Biochemist: How does the starting design, a 92-residue minibinder, sit on its target, a DUF1285 domain-containing protein from Shewanella?

The target is MSKTSDNREPGRVDTALQQLRQDNGLCTEKVLFNIDNQGQWFYLNEPLPTKFARLFSSILQRIDAEYFLITPVEKLKVSVESVALIIVDYRALENGSFELVTDLDTRFNIESVSGFITEEDGVFIDLPNGLGAKLGRACYYRFVEEYLLE

The binder starts as MSEEEEREEEIEEKFKELLKLAYRAIEADDEEELKEVLIKILSLMTPAIFEFFMEELMRKYKELEEGEEFEEEEEEEEVEEFIEELEEEEEE

In silico complex, binder last:
């Protein structure tokens, strides 16, 4: 293009708009999201604020042992080091079911204590959409005292 | 205008609209609206655009978290003015 214009450099919006025009060519395999072994969400190695993590977790699914954010037009791979969700609290209900609270302040229900799966390295739960969860440390010790010991 | 130029203008207008909506949703603490906007941006499927969008929103969120007394309405107008200023530079 002609260089008769001034020496202005493109701004952030202009740079983004130029890349919109390139669309999904050669760079579509980049994994943008990671959930570490502590359940913390990262976007390109930057910690995500909890509100963003909560929103993205609501469209997260595990399909064939891989995790994806599911949108109407695409699915985006998410790298998950251990489990997708960390349980920080639970409450037994009168009907024998449990309400679970995650570190993202989201809630899930399971039908009975049998939904807590005890392994050598923790207590795990299978949640809807194939999501794996694990009891956080304090929650784990409480569970052991209440259900695994006398 | 070619078909490519018309498509590019539509994409640019959509991106600016979504950014404005996202700022409003963050300022209003409207998680449902923010979720809809983020899903729409994800549907554009250009990594660079999503990266820009996420960086802007994370920056905006951190500013609000640190300055809880910050006025939301003024930021919305500042974003619109910022975008308009960039467009004027582009046209020259």
């Amino acid at each position: 293009m002609s260089k008769t214009s001034d020496n202005r450099e493109p701004g952030r919006v202009d740079t983004a708009l130029q890349q919109l025009r390139q669309d999904n060519g050669l760079c579509t395999e980049k994994v943008l999201f990671n959930i570490d072994n502590q359940g913390q969400w990262f976007y390109l190695n930057e910690p995500l604020p909890t509100k963003f993590a909560r929103l993205f977790s609501s469209i997260l699914q595990r399909i064939d042992a891989e995790y994806f954010l599911i949108t109407p037009v695409e699915k985006l791979k998410v790298s998950v080091e251990s489990v997708a969700l960390i349980i920080v609290d639970y409450r037994a209900l009168e009907n024998g079911s449990f309400e679970l609270v995650t570190d993202l302040d989201t809630r899930f229900n399971i039908e009975s204590v049998s939904g807590f799966i005890t392994e050598e390295d923790g207590v795990f739960i299978d949640l809807p959409n194939g999501l794996g969860a694990k009891l956080g440390r304090a929650c784990y010790y409480r569970f052991v005292e209440e259900y695994l010991l006398e | 205008m070619s078909e490519e130029e018309e498509r590019e203008e539509e994409i640019e207008e959509k991106f600016k609209e979504l950014l404005k909506l996202a700022y409003r949703a963050i300022e209003a603490d409207d998680e449902e609206e923010l979720k809809e906007v983020l899903i729409k941006i994800l549907s554009l499927m250009t990594p660079a655009i999503f990266e820009f969008f996420m960086e802007e929103l994370m920056r905006k969120y951190k500013e609000l978290e640190e300055g809880e007394e910050f006025e939301e309405e003024e930021e919305e107008e500042e974003v619109e003015e910022f975008i308009e200023e960039l467009e004027e530079e582009e046209e020259e």

Structural biologist: Three helices make the contact. The first lies along the target's Leu17, Leu20 and Arg21. The second and third meet a hydrophobic patch around the target's Phe52, Leu55 and Phe56, with salt bridges at its edges. All structures and changes in binding here come from computation, not measurement.

Biochemist: What happens with Phe50 to Met in the binder?

Structural biologist: Phe50, in helix 3, rests against the target's Leu32, Phe33 and Phe56. The predicted effect is negative, and the binder can no longer be placed reliably. A flexible methionine probably cannot replace a broad ring among those aromatic neighbours.

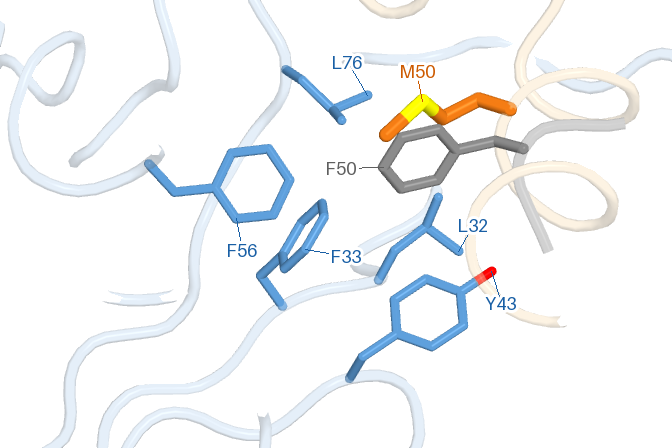
Phe50 to Met near the target's Leu32, Phe33 and Phe56, with the old side chain gray, the new one orange and target residues blue. In every panel, a dashed line is a polar contact in that particular model; a bond that most other predictions lack is treated as absent in the text.

Biochemist: And Asp29 to Tyr?

Structural biologist: This loop aspartate forms a salt bridge with the target's Lys51. Computed binding goes down, and the pose becomes uncertain. Tyrosine is bulky and uncharged, so losing the ion pair is a plausible cause.

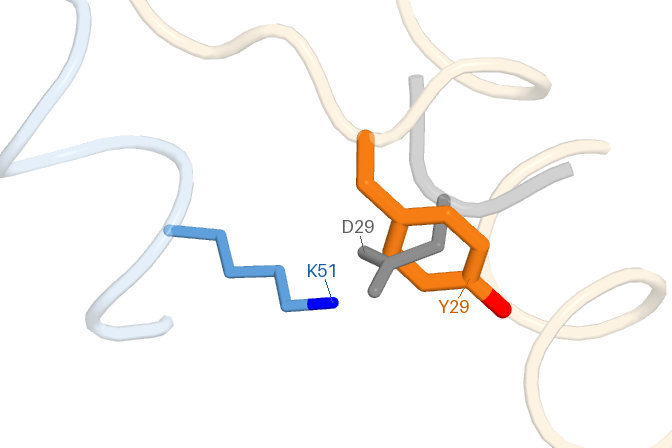
Asp29 to Tyr, laid onto the earlier pose, by the target's Lys51.

Biochemist: What about Glu12 to Leu?

Structural biologist: From helix 1, Glu12 touches the target's Leu17 and pairs with its Arg21. The design ranks worse. Leucine leans on Arg21 but loses both the salt bridge and the Leu17 contact, while the binder's Ile39 leaves the target's Ile59. Nonpolar contact seems a poor substitute for charge here.

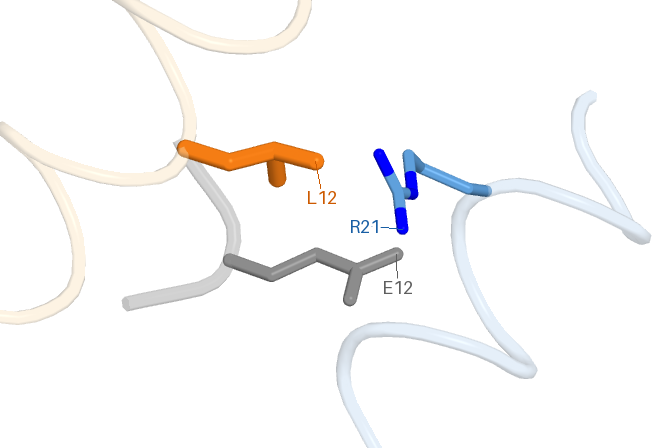
Glu12 to Leu by the target's Arg21, with the old binder laid onto the new pose.

Biochemist: How does Leu38 to Gly fare?

Structural biologist: Leu38, in helix 2, nestles against the target's Phe52 and Phe56. Computed binding drops sharply, and no dependable pose emerges. Glycine probably leaves a hole in the hydrophobic contact, and it may loosen the helix too.

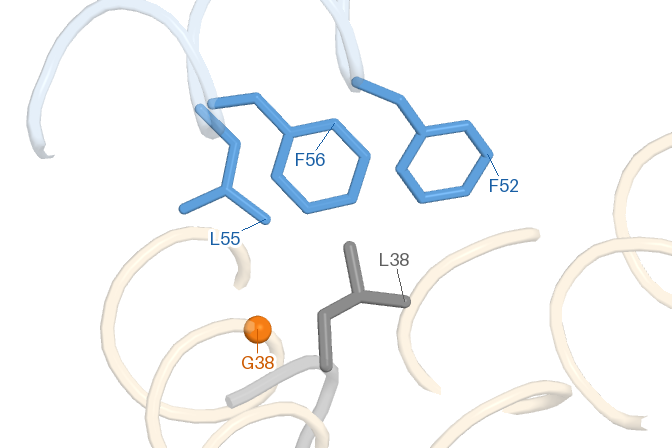
Leu38 to Gly near the target's Phe52, Leu55 and Phe56.

Biochemist: Suppose Asp29 to Tyr comes with Glu92 to Asp?

Structural biologist: Asp29 has its bridge to the target's Lys51, while Glu92, the binder's last residue, has no lasting contact. The pair ranks worse, again with an uncertain pose. Tyr29 did that alone, so it is the likely cause.

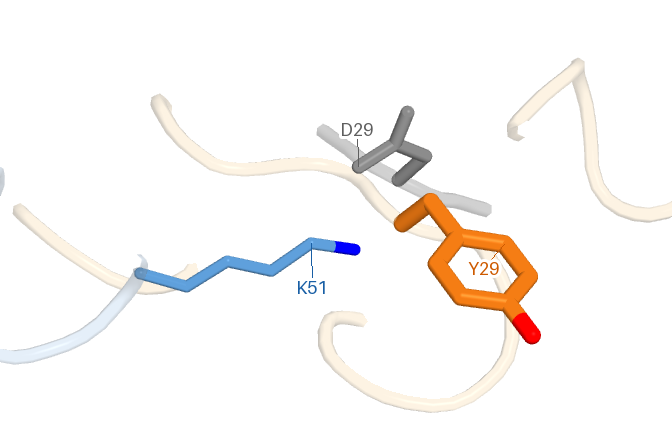
Asp29 to Tyr beside the target's Lys51.

Biochemist: What of Ile49 to Leu with Arg59 to Gln?

Structural biologist: Both are in helix 3. Ile49 contacts the target's Leu20, and Arg59 sits near the target's like-charged Arg12. Computed binding is about the same, so the starting design remains the current lead. Leu49 keeps the contact and Gln59 removes the close pairing of positive charges, but the binder's Glu51 loses the target's Tyr43 and Leu44. Small gains and losses may cancel.

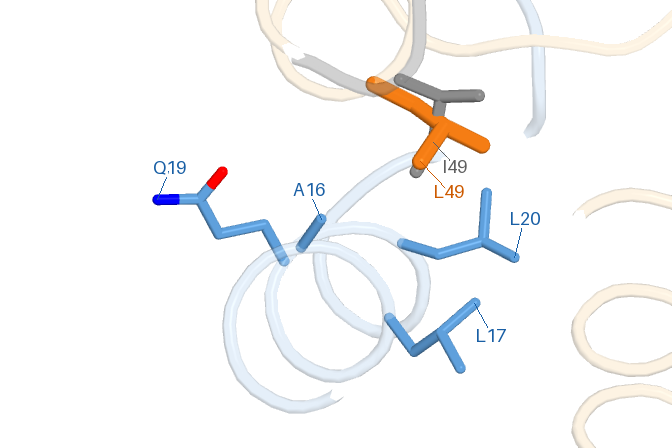
Ile49 to Leu near the target's Ala16, Leu17 and Leu20.

Biochemist: And Met58 to Leu?

Structural biologist: Met58, also in helix 3, lies against the target's Tyr43 and Leu48. The predicted effect is positive, making this the current lead. Leucine keeps both contacts and adds the target's Pro49 and Phe52, though the binder's Glu51 slips off the target's Leu44. The branched side chain seems to fill this hydrophobic recess better.

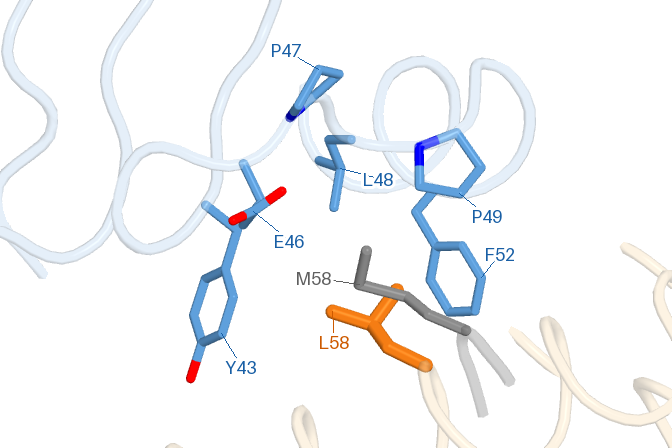
Met58 to Leu among the target's Tyr43, Leu48, Pro49 and Phe52.

Biochemist: On that lead, what do Glu8 to Pro and Glu12 to Tyr do?

Structural biologist: Both helix 1 glutamates bridge to the target's Arg21, and Glu12 also touches its Leu17. The design ranks far worse. Pro8 only grazes Arg21, and Tyr12 keeps just Leu17. Both salt bridges are gone and proline may distort the helix, but the two edits' shares cannot be separated.

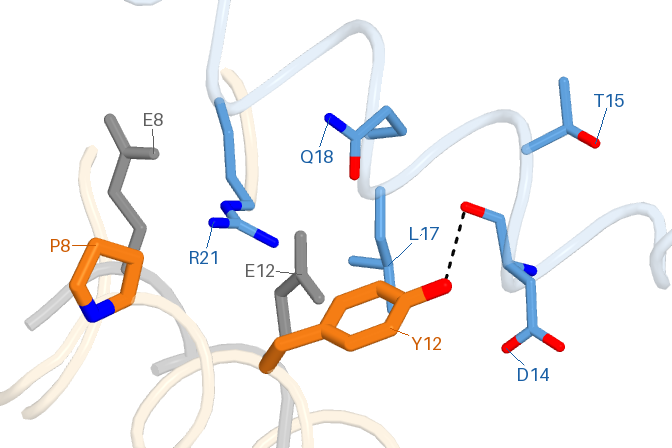
Glu8 to Pro and Glu12 to Tyr near the target's Leu17 and Arg21.

Biochemist: What about Ile49 to Leu with Leu58 to Thr?

Structural biologist: Ile49 now only brushes the target's Leu20, while Leu58 meets its Tyr43, Leu48, Pro49 and Phe52. Computed binding goes down. Leu49 sits more firmly on Leu20, but Thr58 retains only Pro49, and the binder's Glu51 loses its bridge to the target's Lys30. Threonine may be too short and polar for the recess, although it is not tested alone.

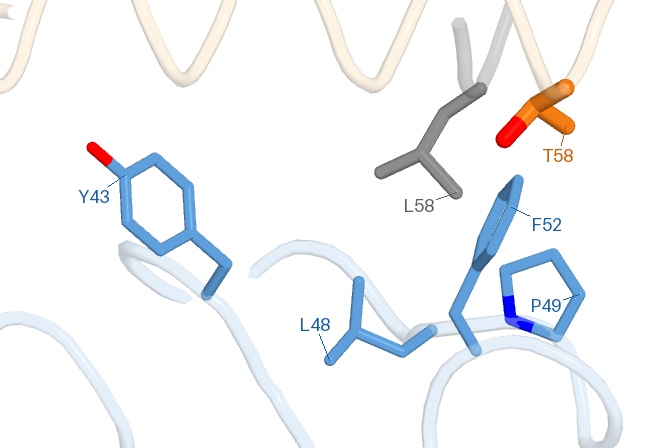
Leu58 to Thr near the target's Tyr43, Leu48, Pro49 and Phe52.

Biochemist: And the binder's Leu44 to Asn?

Structural biologist: Leu44 ends helix 2 and has no persistent target contact. The design ranks better and becomes the current lead, keeping Leu58. Asn44 makes no contact either, though the binder's Lys16 now reaches the target's Val13. The contacts do not clearly explain the gain.

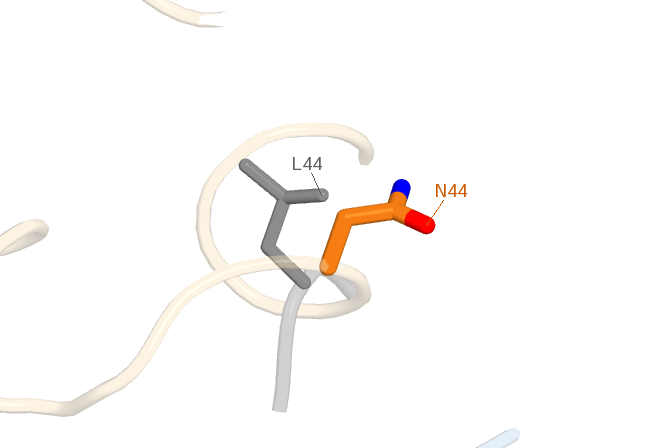
Leu44 to Asn, with no target residue close enough to draw.

Biochemist: What does Lys20 to Asn do?

Structural biologist: Lys20, in helix 1, has no stable partner on the target. Computed binding is essentially unchanged, and the edit is not kept. Asparagine finds no partner either, which probably explains the indifference.

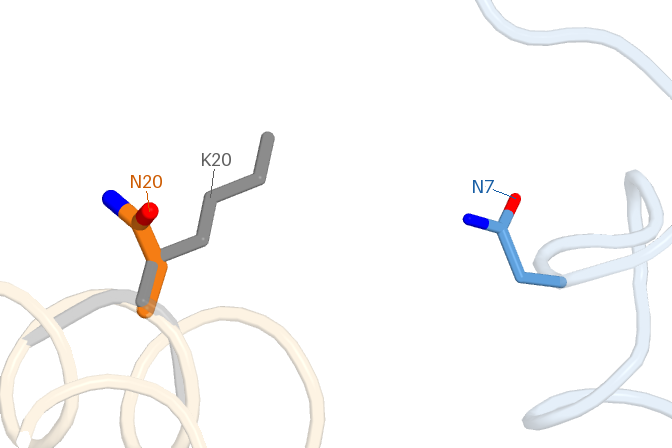
Lys20 to Asn near the target's Asn7.

Biochemist: And Ala48 to Met?

Structural biologist: Ala48, early in helix 3, just skims the target's Leu20. The predicted effect is neutral, so the current lead stands. Methionine reaches the target's Leu20 and Cys27, but the pose shifts and the binder's Glu51 loses its backbone hydrogen bond to the target's Tyr43. That may offset the added contact.

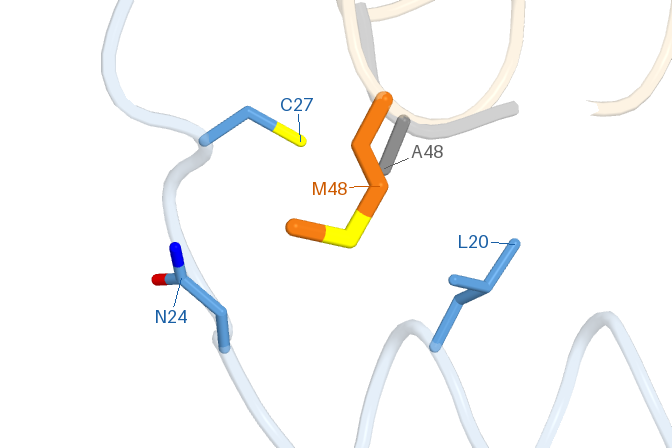
Ala48 to Met near the target's Leu20, Asn24 and Cys27.

Biochemist: How about Ser43 to Asp with Ile49 to Leu?

Structural biologist: Ser43, in helix 2, hydrogen-bonds to the target's Thr71, and Ile49 lightly touches its Leu20. Computed binding goes up, and both edits join the current lead. Asp43 keeps the Thr71 bond, lies against the target's Val73 and hydrogen-bonds to its backbone. Leu49 only grazes the target's Leu17 and Leu20. Elsewhere the binder's Leu19 gains the target's Val13, and Glu51 loses its bond to the target's Tyr43. A carboxylate is a good acceptor for a loop's backbone NH, which could explain the gain, but neither edit is isolated.

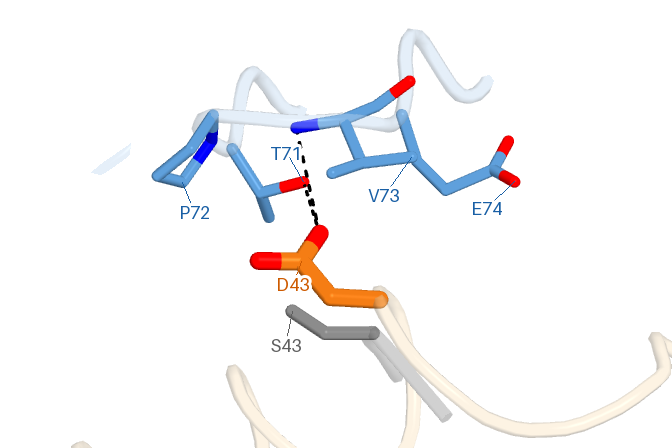
Ser43 to Asp by the target's Thr71, Pro72, Val73 and Glu74.

Biochemist: What comes of Leu34 to Met with Thr46 to Asn?

Structural biologist: Leu34, in helix 2, sits on the target's Phe52 and Leu55, and Thr46 is a loop residue without a steady contact. The predicted effect is strongly negative. Met34 keeps both partners and Asn46 reaches the target's Leu20, but the pose moves. The binder's Lys16, Lys35 and Phe52 lose the target's Asp14, Leu55 and Leu20, respectively, while contacts form with its Arg12 and Val13. Either edit could be responsible.

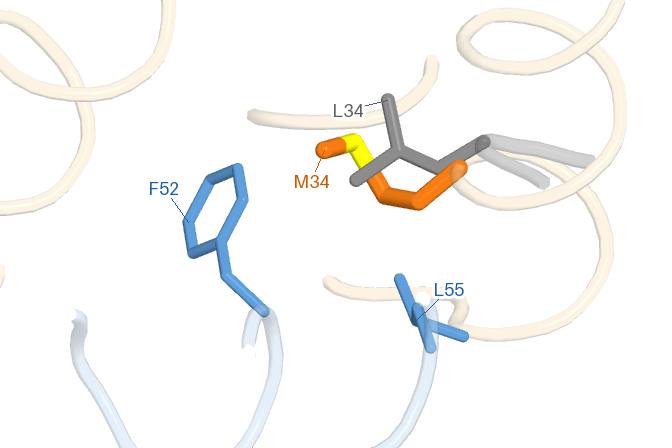
Leu34 to Met against the target's Phe52 and Leu55.

Biochemist: And Glu8 to Trp with Glu12 to Trp?

Structural biologist: Both glutamates still pair with the target's Arg21, with Glu12 also on its Leu17. This design ranks worse. Trp8 lies against Arg21, and Trp12 against the target's Leu17 and Gln18. Even large rings apparently fail to repay two lost salt bridges.

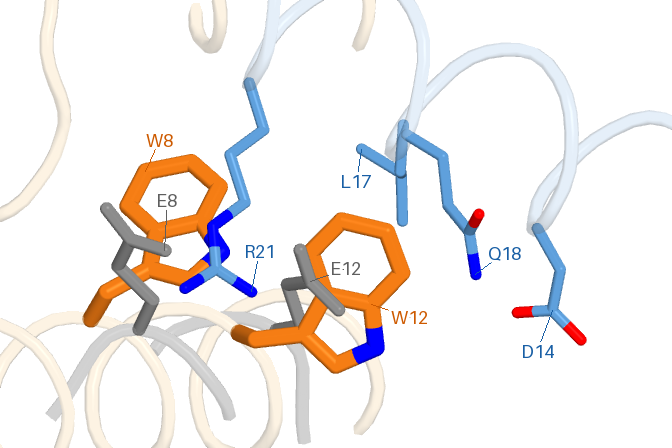
Glu8 to Trp and Glu12 to Trp near the target's Leu17, Gln18 and Arg21.

Biochemist: What about Met45 to Ala with Thr46 to Asn?

Structural biologist: Neither loop residue holds a target contact. Computed binding falls. Ala45 makes none, Asn46 again meets the target's Leu20, and the pose shifts. The binder's Ile11 gains that leucine, but its Phe15, Leu19 and Phe52 lose the target's Leu17, Val13 and Leu20, respectively. The loop may help position the helices, though which edit matters is unclear.

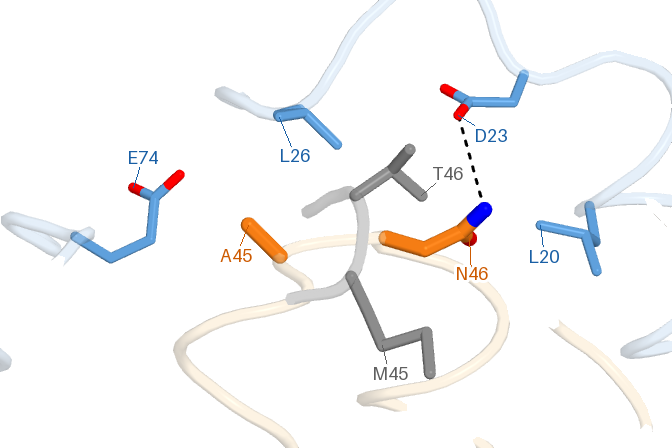
Met45 to Ala and Thr46 to Asn near the target's Leu20, Asp23 and Leu26.

Biochemist: And Glu10 to Leu with Glu17 to Gln?

Structural biologist: Both sit in helix 1 without engaging the target. The design ranks about level and is not carried forward. The pose shifts, but neither new side chain finds a partner, so these positions seem to matter little.

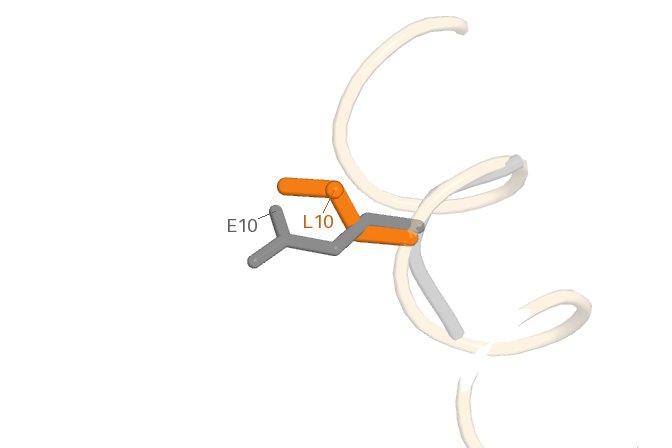
Glu10 to Leu, with no target residue near enough to show.

Biochemist: What does Leu34 to Met do alone?

Structural biologist: Leu34 still rests on the target's Phe52 and Leu55. Computed binding goes down steeply, so this edit suffices for a large loss without Asn46. Methionine touches the same residues, but the binder's Lys35 loses the target's Leu55 and Glu8 loses its bridge to the target's Arg21. Leucine's branched shape may seat the helix better, though the contacts hardly explain so large a drop.

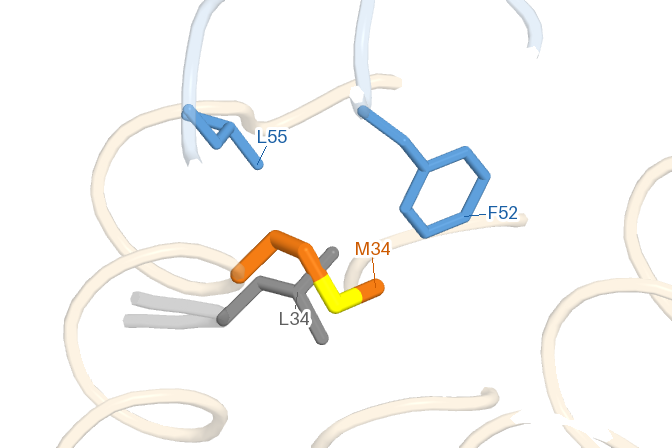
Leu34 to Met beside the target's Phe52 and Leu55.

Biochemist: Which design is best overall?

Structural biologist: The one carrying Ser43 to Asp, Leu44 to Asn, Ile49 to Leu and Met58 to Leu. It ranks far better than the start, and its interface is predicted with confidence.

Its sequence is MSEEEEREEEIEEKFKELLKLAYRAIEADDEEELKEVLIKILDNMTPALFEFFMEELLRKYKELEEGEEFEEEEEEEEVEEFIEELEEEEEE

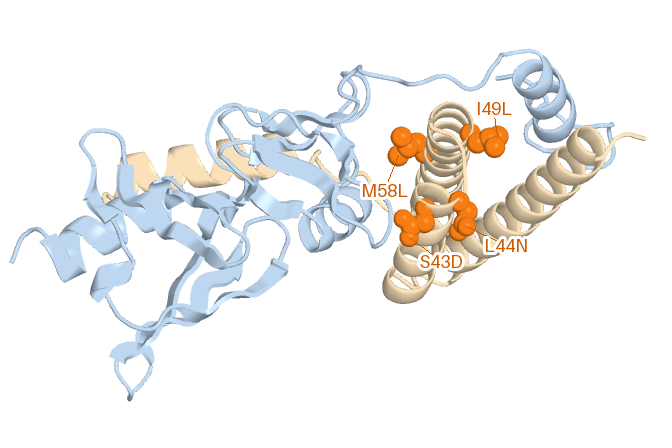
The whole final complex, with the target pale blue, the binder pale orange and side chains that differ from the start as orange spheres.

Biochemist: So what does this target want from a binder?

Structural biologist: The predictions favor well-fitted hydrophobic side chains around the target's Phe52 and Phe56: leucines at binder positions 34, 38 and 58, and phenylalanine at 50. At the edges they favor acidic residues, with Glu8 and Glu12 facing the target's Arg21 and Asp29 facing its Lys51. They also favor Asp43 against the target's Thr71 and Val73, a gain shared with Leu49, and Asn44, for reasons that remain unclear.

They argue against methionine at binder positions 34, 50 and 58, shrinking the leucines at 38 or 58, and trading salt bridges for nonpolar bulk. Changing the loop at 45 and 46 also looks risky, even though those residues have no steady contact with the target.